Biochemist: The target is a bacterial lipoprotein, possibly just one domain of it, and the binder is a nanobody. Both are numbered sequentially along the chains shown here.
Target sequence: MVQGVTLRAIQLAMDDFLPWNTHPPRDADDSQKCLYQRESYDVFTSPGPEGVMFVSVIPNPERCDLGGPPILDVSATYAIDVRGWRILAVRQ
Starting nanobody, the first parent: QVQLQESGGGLVQPGGSLRLSCAASGTVFRITRMGWYRQAPGKERELVASINIVGFINYAESVEGRFTISRDNVKNTLYLQMNSLKPEDTAMYYCRDIIEDSWGQGTQVTVSS
Everything we say about binding is inferred from computed structures; none of it was measured. The first step is phenylalanine 29 to tyrosine, in CDR1. Does that edit disrupt the binder's association with the target?

Structural biologist: No, association is predicted to be essentially unaffected, so the parent stays. Phe29 has no steady contact with the target, and neither does Tyr29. The edit adds a hydroxyl to an aromatic ring, probably too far from the target to matter.

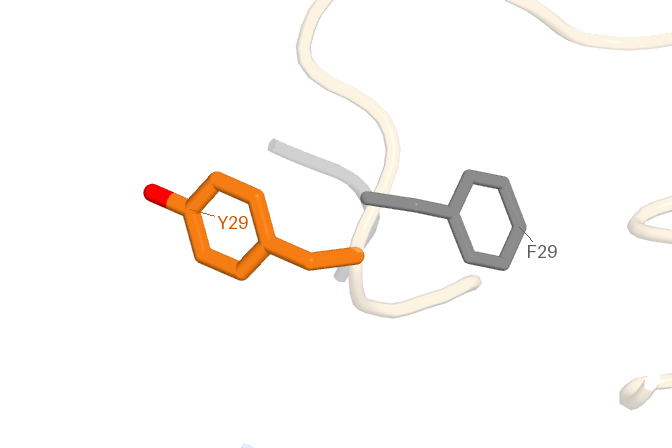
Phenylalanine 29 to tyrosine, old side chain gray and new one orange, with no target residue close enough to be drawn. Dashes in these pictures mark polar contacts in a single prediction; the discussion ignores those that don't recur across predictions.

Biochemist: Quick question on CDR2: does valine 54 to threonine make the binder bind the target better?

Structural biologist: No, it is predicted to bind worse, and the parent is kept. Val54 packs against the target's Phe17 and Val74. With threonine the model gives no reliable placement, so the new contacts can't be read. Threonine is close to valine in size but more polar, which probably suits that greasy pair less well.

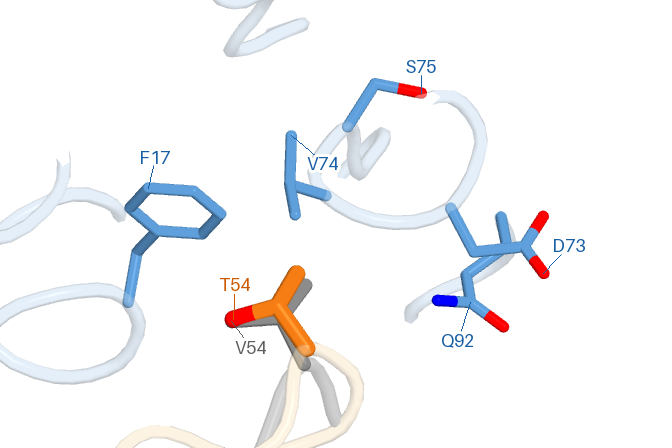
Valine 54 to threonine, with target residues Phe17, Asp73, Val74, Ser75 and Gln92.

Biochemist: I'd be obliged if you could tell me whether asparagine 58 to tyrosine, also in CDR2, improves affinity.

Structural biologist: No, predicted affinity drops, and the parent stands. Asn58 hydrogen-bonds to the target's Thr22. The tyrosine version has no dependable modelled pose, so we can't see what replaces that bond. Tyrosine can still hydrogen-bond, so its much greater bulk is the likelier problem.

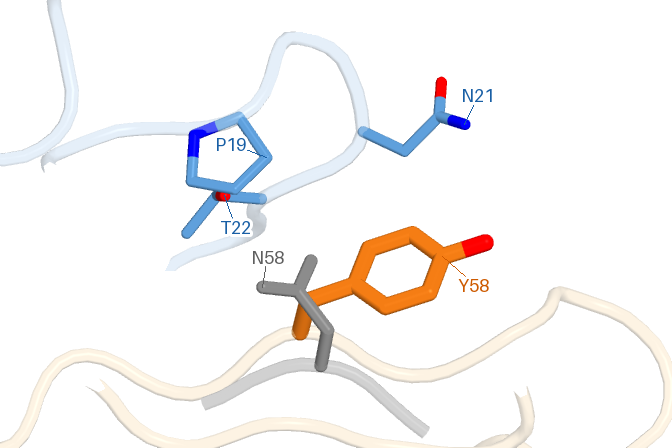
Asparagine 58 to tyrosine, with target residues Pro19, Asn21 and Thr22.

Biochemist: Next door, isoleucine 57 to leucine. Does it disrupt association?

Structural biologist: No, association is expected to stay about the same, and the parent is unchanged. Ile57 only grazes the target's Thr22; Leu57 grazes Thr22, His23 and Tyr36. Elsewhere contacts are traded: Val54 gains Gln92, Asn58 gains Pro19 and Ile99 gains Val90, while Thr32 loses Val90 and Ile53 loses Arg91 and Gln92. One greasy side chain replaces another of the same size, which may be why little changes.

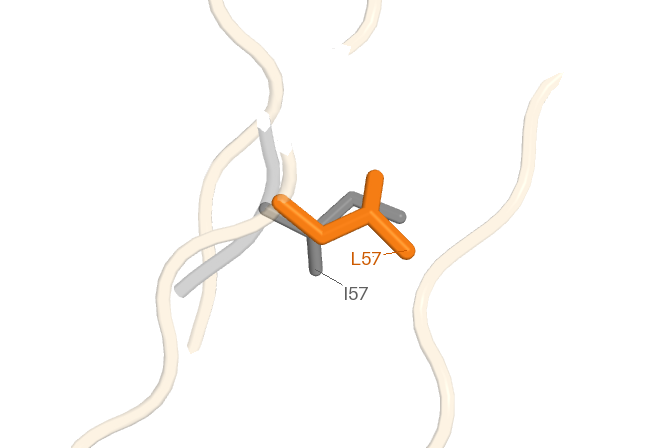
Isoleucine 57 to leucine, with no target residue close enough to be drawn.

Biochemist: Over to CDR3. Does isoleucine 99 to tryptophan make it bind better?

Structural biologist: No, the prediction is worse binding, so the parent remains. Ile99 packs against the target's Ile87. Tryptophan is also largely hydrophobic but far bigger, and no trustworthy pose emerges with it. The site may simply lack room for it.

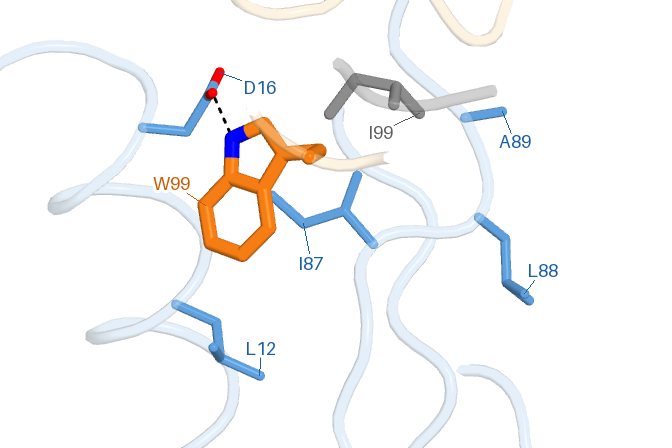
Isoleucine 99 to tryptophan, with target residues Leu12, Asp16, Ile87, Leu88 and Ala89.

Biochemist: Now three edits at once: arginine 30 to threonine in CDR1, with isoleucine 53 to valine and asparagine 58 to aspartate in CDR2. Does affinity improve?

Structural biologist: Yes, predicted affinity improves, and all three edits carry forward into a new parent. Arg30 had no steady contact; Thr30 brushes the target's Leu88. Val53 keeps Val90 but gives up Arg91 and Gln92. Asp58 packs on Thr22 and hydrogen-bonds to His23, where Asn58 had bonded to Thr22. Around them, Arg33 loses its salt bridge with Asp16 but its side chain gains a hydrogen bond to the backbone of Phe17. Val54 picks up Gln92, and Phe56 swaps Leu18 for Val74. The edits came together, so none can claim the gain.

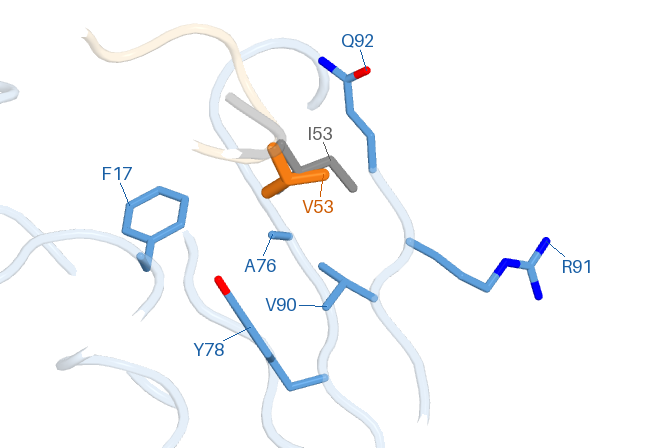
Isoleucine 53 to valine, one of the three edits, with target residues Phe17, Ala76, Tyr78, Val90, Arg91 and Gln92.

Biochemist: On that new parent, asparagine 52 to glutamate in CDR2. Is association disrupted?

Structural biologist: Yes, severely, according to the prediction, and the parent stays. The side chain of Asn52 hydrogen-bonds to the backbone of the target's Phe17. Glutamate leaves no reliable pose to inspect. It is both longer and negatively charged, and either change could spoil that contact.

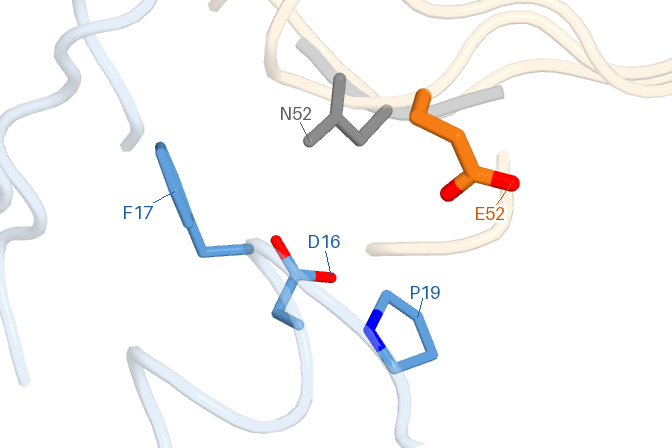
Asparagine 52 to glutamate, with target residues Asp16, Phe17 and Pro19.

Biochemist: Another triple: threonine 32 to glutamate and arginine 33 to lysine in CDR1, plus isoleucine 99 to serine in CDR3. Better binding?

Structural biologist: No, far worse in the predictions, so the parent holds. In it, Thr32 and Ile99 both pack on the target's Asp16 and Ile87. Arg33 hydrogen-bonds to Asp16 through its own backbone, reaches the backbones of Asp16 and Phe17 with its side chain, and packs on Pro19. The triple variant has no dependable pose. Putting a negative glutamate near Asp16 looks unfavorable, but the blame can't be divided.

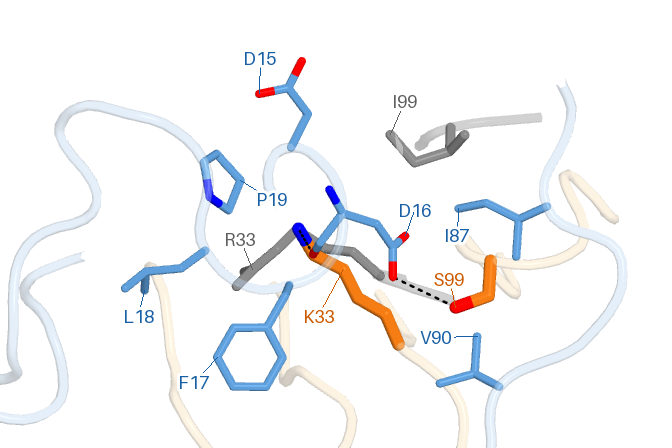
Arginine 33 to lysine and isoleucine 99 to serine, two of the three edits, with target residues Asp15, Asp16, Phe17, Leu18, Pro19, Ile87 and Val90.

Biochemist: Threonine 32 to methionine in CDR1, with valine 53 to proline and tyrosine 59 to methionine in CDR2. What happens to affinity?

Structural biologist: It is predicted to drop, and the parent is retained. Met32 keeps Ile87 but loses Asp16. Pro53 keeps Val90 and adds Asp16. Tyr59 had a backbone hydrogen bond to the target's His23, and Met59 has no steady contact. Ile31 gains Ile87, Leu88 and Ala89, while Val54 loses Val74 and Phe56 loses Leu35. Those losses may outweigh the gains, but the edits can't be separated.

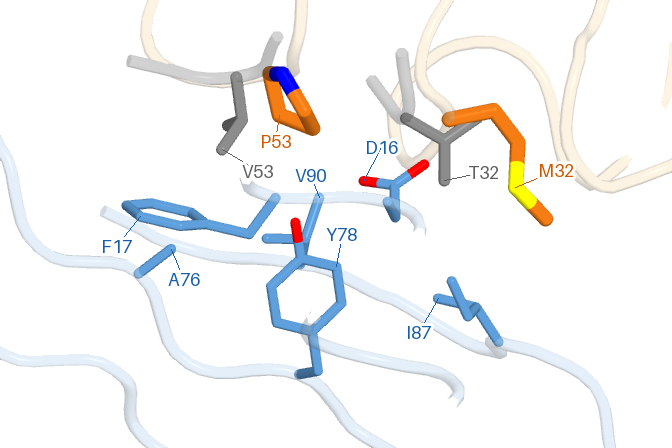
Valine 53 to proline and threonine 32 to methionine, two of the three edits, with target residues Asp16, Phe17, Ala76, Tyr78, Ile87 and Val90.

Biochemist: This step touches three loops: threonine 30 to leucine in CDR1, asparagine 52 to aspartate in CDR2 and isoleucine 99 to phenylalanine in CDR3. Does it disrupt association?

Structural biologist: Yes, a large predicted disruption, and the parent stays put. Thr30 only brushes Leu88, but Asn52 holds the backbone of Phe17, and Ile99 packs on Asp16 and Ile87. No firm pose shows what the new residues do. Aspartate brings negative charge close to the target's Asp16, a plausible handicap, though not one this triple can isolate.

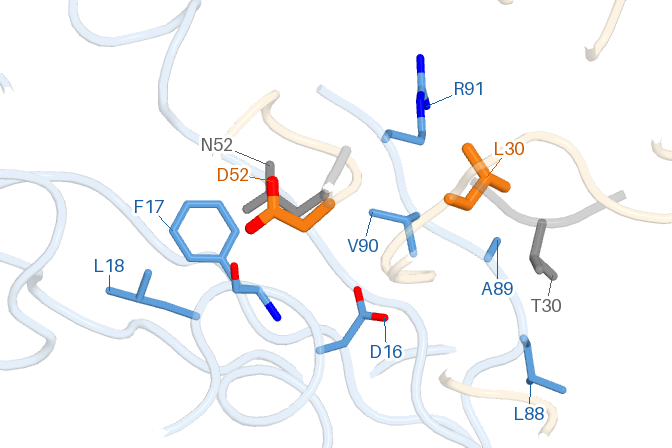
Threonine 30 to leucine and asparagine 52 to aspartate, two of the three edits, laid onto the earlier design's pose, with target residues Asp16, Phe17, Leu18, Leu88, Ala89, Val90 and Arg91.

Biochemist: Back to CDR2 for isoleucine 57 to methionine. Does it bind better?

Structural biologist: No, predicted binding stays about the same, so the parent is unchanged. Residue 57 hydrogen-bonds to the target's Tyr36 through its backbone, and that bond survives. Since the side chain isn't making it, the swap may cost little.

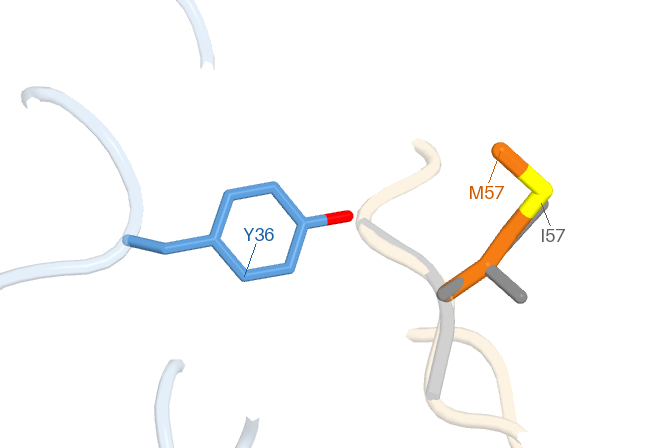
Isoleucine 57 to methionine, with target residue Tyr36.

Biochemist: And isoleucine 31 to phenylalanine, in CDR1: does affinity improve?

Structural biologist: Yes, it is predicted to improve, and Phe31 joins the parent. The contacts don't explain why: both Ile31 and Phe31 make only a slight contact with the target's Val90.

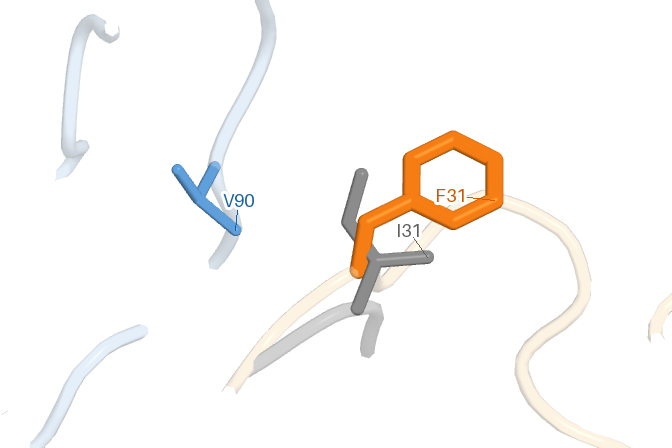
Isoleucine 31 to phenylalanine, with target residue Val90.

Biochemist: With Phe31 in place, take arginine 33 to tryptophan, also in CDR1. Is association disrupted?

Structural biologist: Yes, strongly, by prediction, and the parent remains. Arg33 still bonds to Asp16 through its backbone, to the backbones of Asp16 and Phe17 through its side chain, and packs on Pro19. Tryptophan gives no reliable pose. A bulky, mostly nonpolar side chain is probably a poor stand-in at such a polar spot.

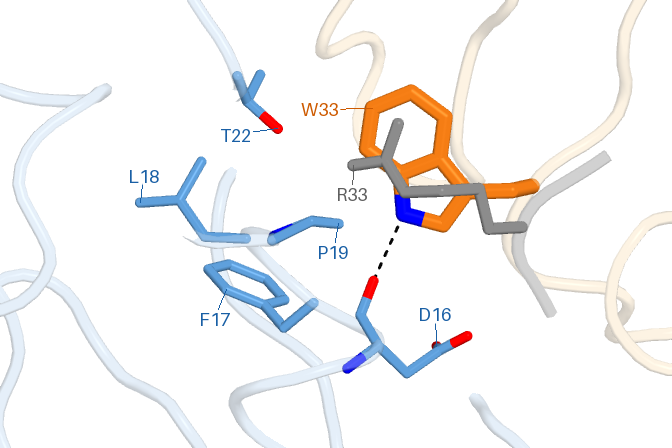
Arginine 33 to tryptophan, with target residues Asp16, Phe17, Leu18, Pro19 and Thr22.

Biochemist: Aspartate 58 to phenylalanine, in CDR2. Any better?

Structural biologist: No, it is predicted to bind far worse, and the parent is kept. Asp58 packs on the target's Thr22, which Phe58 hardly meets. Thr32 loses Asp16 and Ile87, and Arg33 loses its backbone bond to Asp16. Arg33 does regain a salt bridge with Asp16, Val53 gains Gln92 and Phe56 gains Leu18, evidently without compensating. A large, nonpolar ring seems ill-suited here.

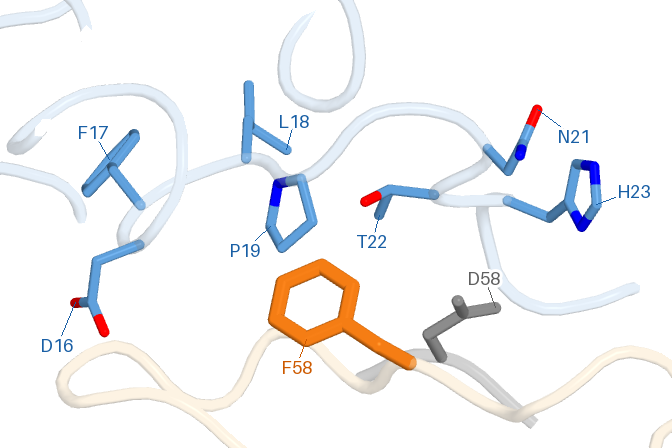
Aspartate 58 to phenylalanine, with target residues Asp16, Phe17, Leu18, Pro19, Asn21, Thr22 and His23.

Biochemist: Asparagine 52 to glutamine keeps the same chemical group. Does it help affinity?

Structural biologist: No, predicted affinity falls sharply, and the parent stands. Asn52's side-chain bond to the backbone of Phe17 is again at stake, and again no dependable pose appears. Glutamine is neutral, so its extra length is the likely fault.

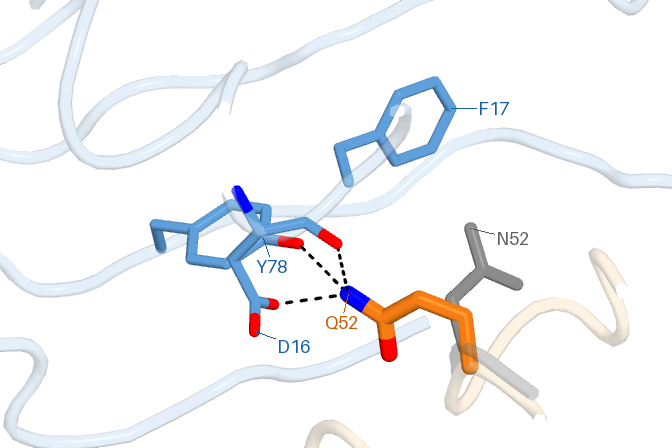
Asparagine 52 to glutamine, with target residues Asp16, Phe17 and Tyr78.

Biochemist: Arginine 33 to asparagine, in CDR1. Does losing the positive charge disrupt association?

Structural biologist: No, association is predicted to be promoted, and Asn33 enters the parent. It keeps the backbone bond to Asp16 and the side-chain bond to Asp16's backbone, and now packs on Asp16. It gives up the bond to Phe17's backbone and the packing on Pro19. Val53 gains Phe17 and Asp58 gains His23, although the binder's Asp97 now sits near Asp16, a like charge. A compact polar side chain may simply fit better here.

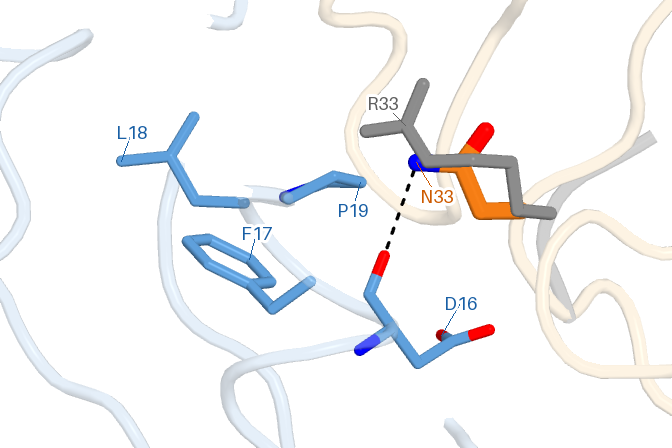
Arginine 33 to asparagine, with target residues Asp16, Phe17, Leu18 and Pro19.

Biochemist: Then threonine 32 to valine in CDR1, with valine 53 to alanine and phenylalanine 56 to glutamine in CDR2. Better binding?

Structural biologist: No, far worse in the predictions, and the parent is unchanged. Thr32 packs on Asp16 and Ile87, Val53 on Phe17 and Val90, and Phe56 on Phe17, Leu35, Tyr36 and Val74. The variant has no firm pose. Trimming Val53 and making residue 56 polar should weaken hydrophobic packing, but the shares can't be split.

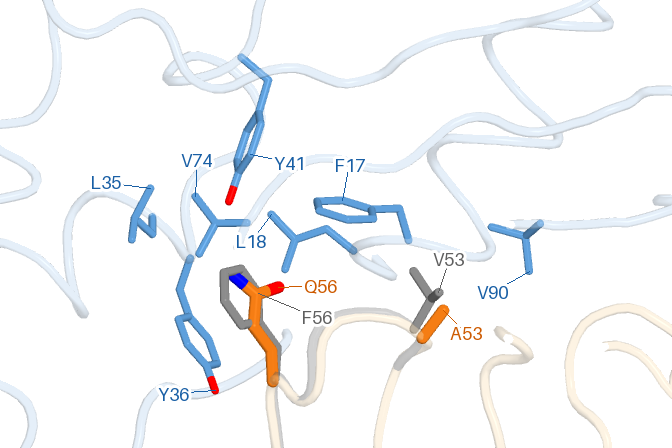
Phenylalanine 56 to glutamine and valine 53 to alanine, two of the three edits, laid onto the earlier design's pose, with target residues Phe17, Leu18, Leu35, Tyr36, Tyr41, Val74 and Val90.

Biochemist: So which design finishes on top?

Structural biologist: The parent from the arginine 33 to asparagine step. It carries Thr30, Phe31, Asn33, Val53 and Asp58, and is predicted to bind far better than the start.
Final nanobody: QVQLQESGGGLVQPGGSLRLSCAASGTVFTFTNMGWYRQAPGKERELVASINVVGFIDYAESVEGRFTISRDNVKNTLYLQMNSLKPEDTAMYYCRDIIEDSWGQGTQVTVSS

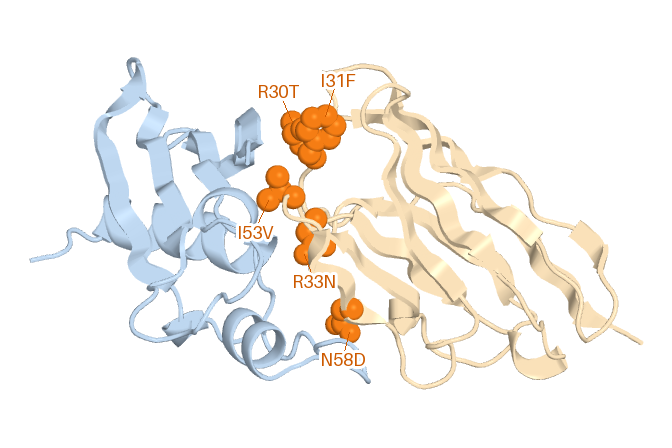
The whole final complex, target pale blue and binder pale orange, with the side chains that differ from the start as orange spheres.

Biochemist: What does this target want from a binder?

Structural biologist: The predictions favor a greasy CDR2 surface flanked by compact polar groups. Val53, Val54 and Phe56 cover Phe17, Leu35, Tyr36, Val74 and Val90. Keep them hydrophobic: threonine at 54 hurts by itself, while the evidence at 53 and 56 comes only from grouped edits.

Asn52 should stay, since glutamate and glutamine each fail badly alone. At 33, asparagine beats arginine beside Asp16, and tryptophan is to be avoided. At 58, near Thr22 and His23, choose a small polar residue; aspartate arrived in a winning group, and both large aromatics do worse. In CDR3, keep Ile99 rather than tryptophan; serine and phenylalanine were tried there only in losing groups. The same doubt covers every replacement for Thr32.

Phe31 is favored for reasons the contacts don't show. Positions 29 and 57 tolerate similar side chains, so they offer little to gain from such swaps. Finally, be wary of adding negative charge near Asp16, where Asp97 already sits close; that is an inference, not something isolated here.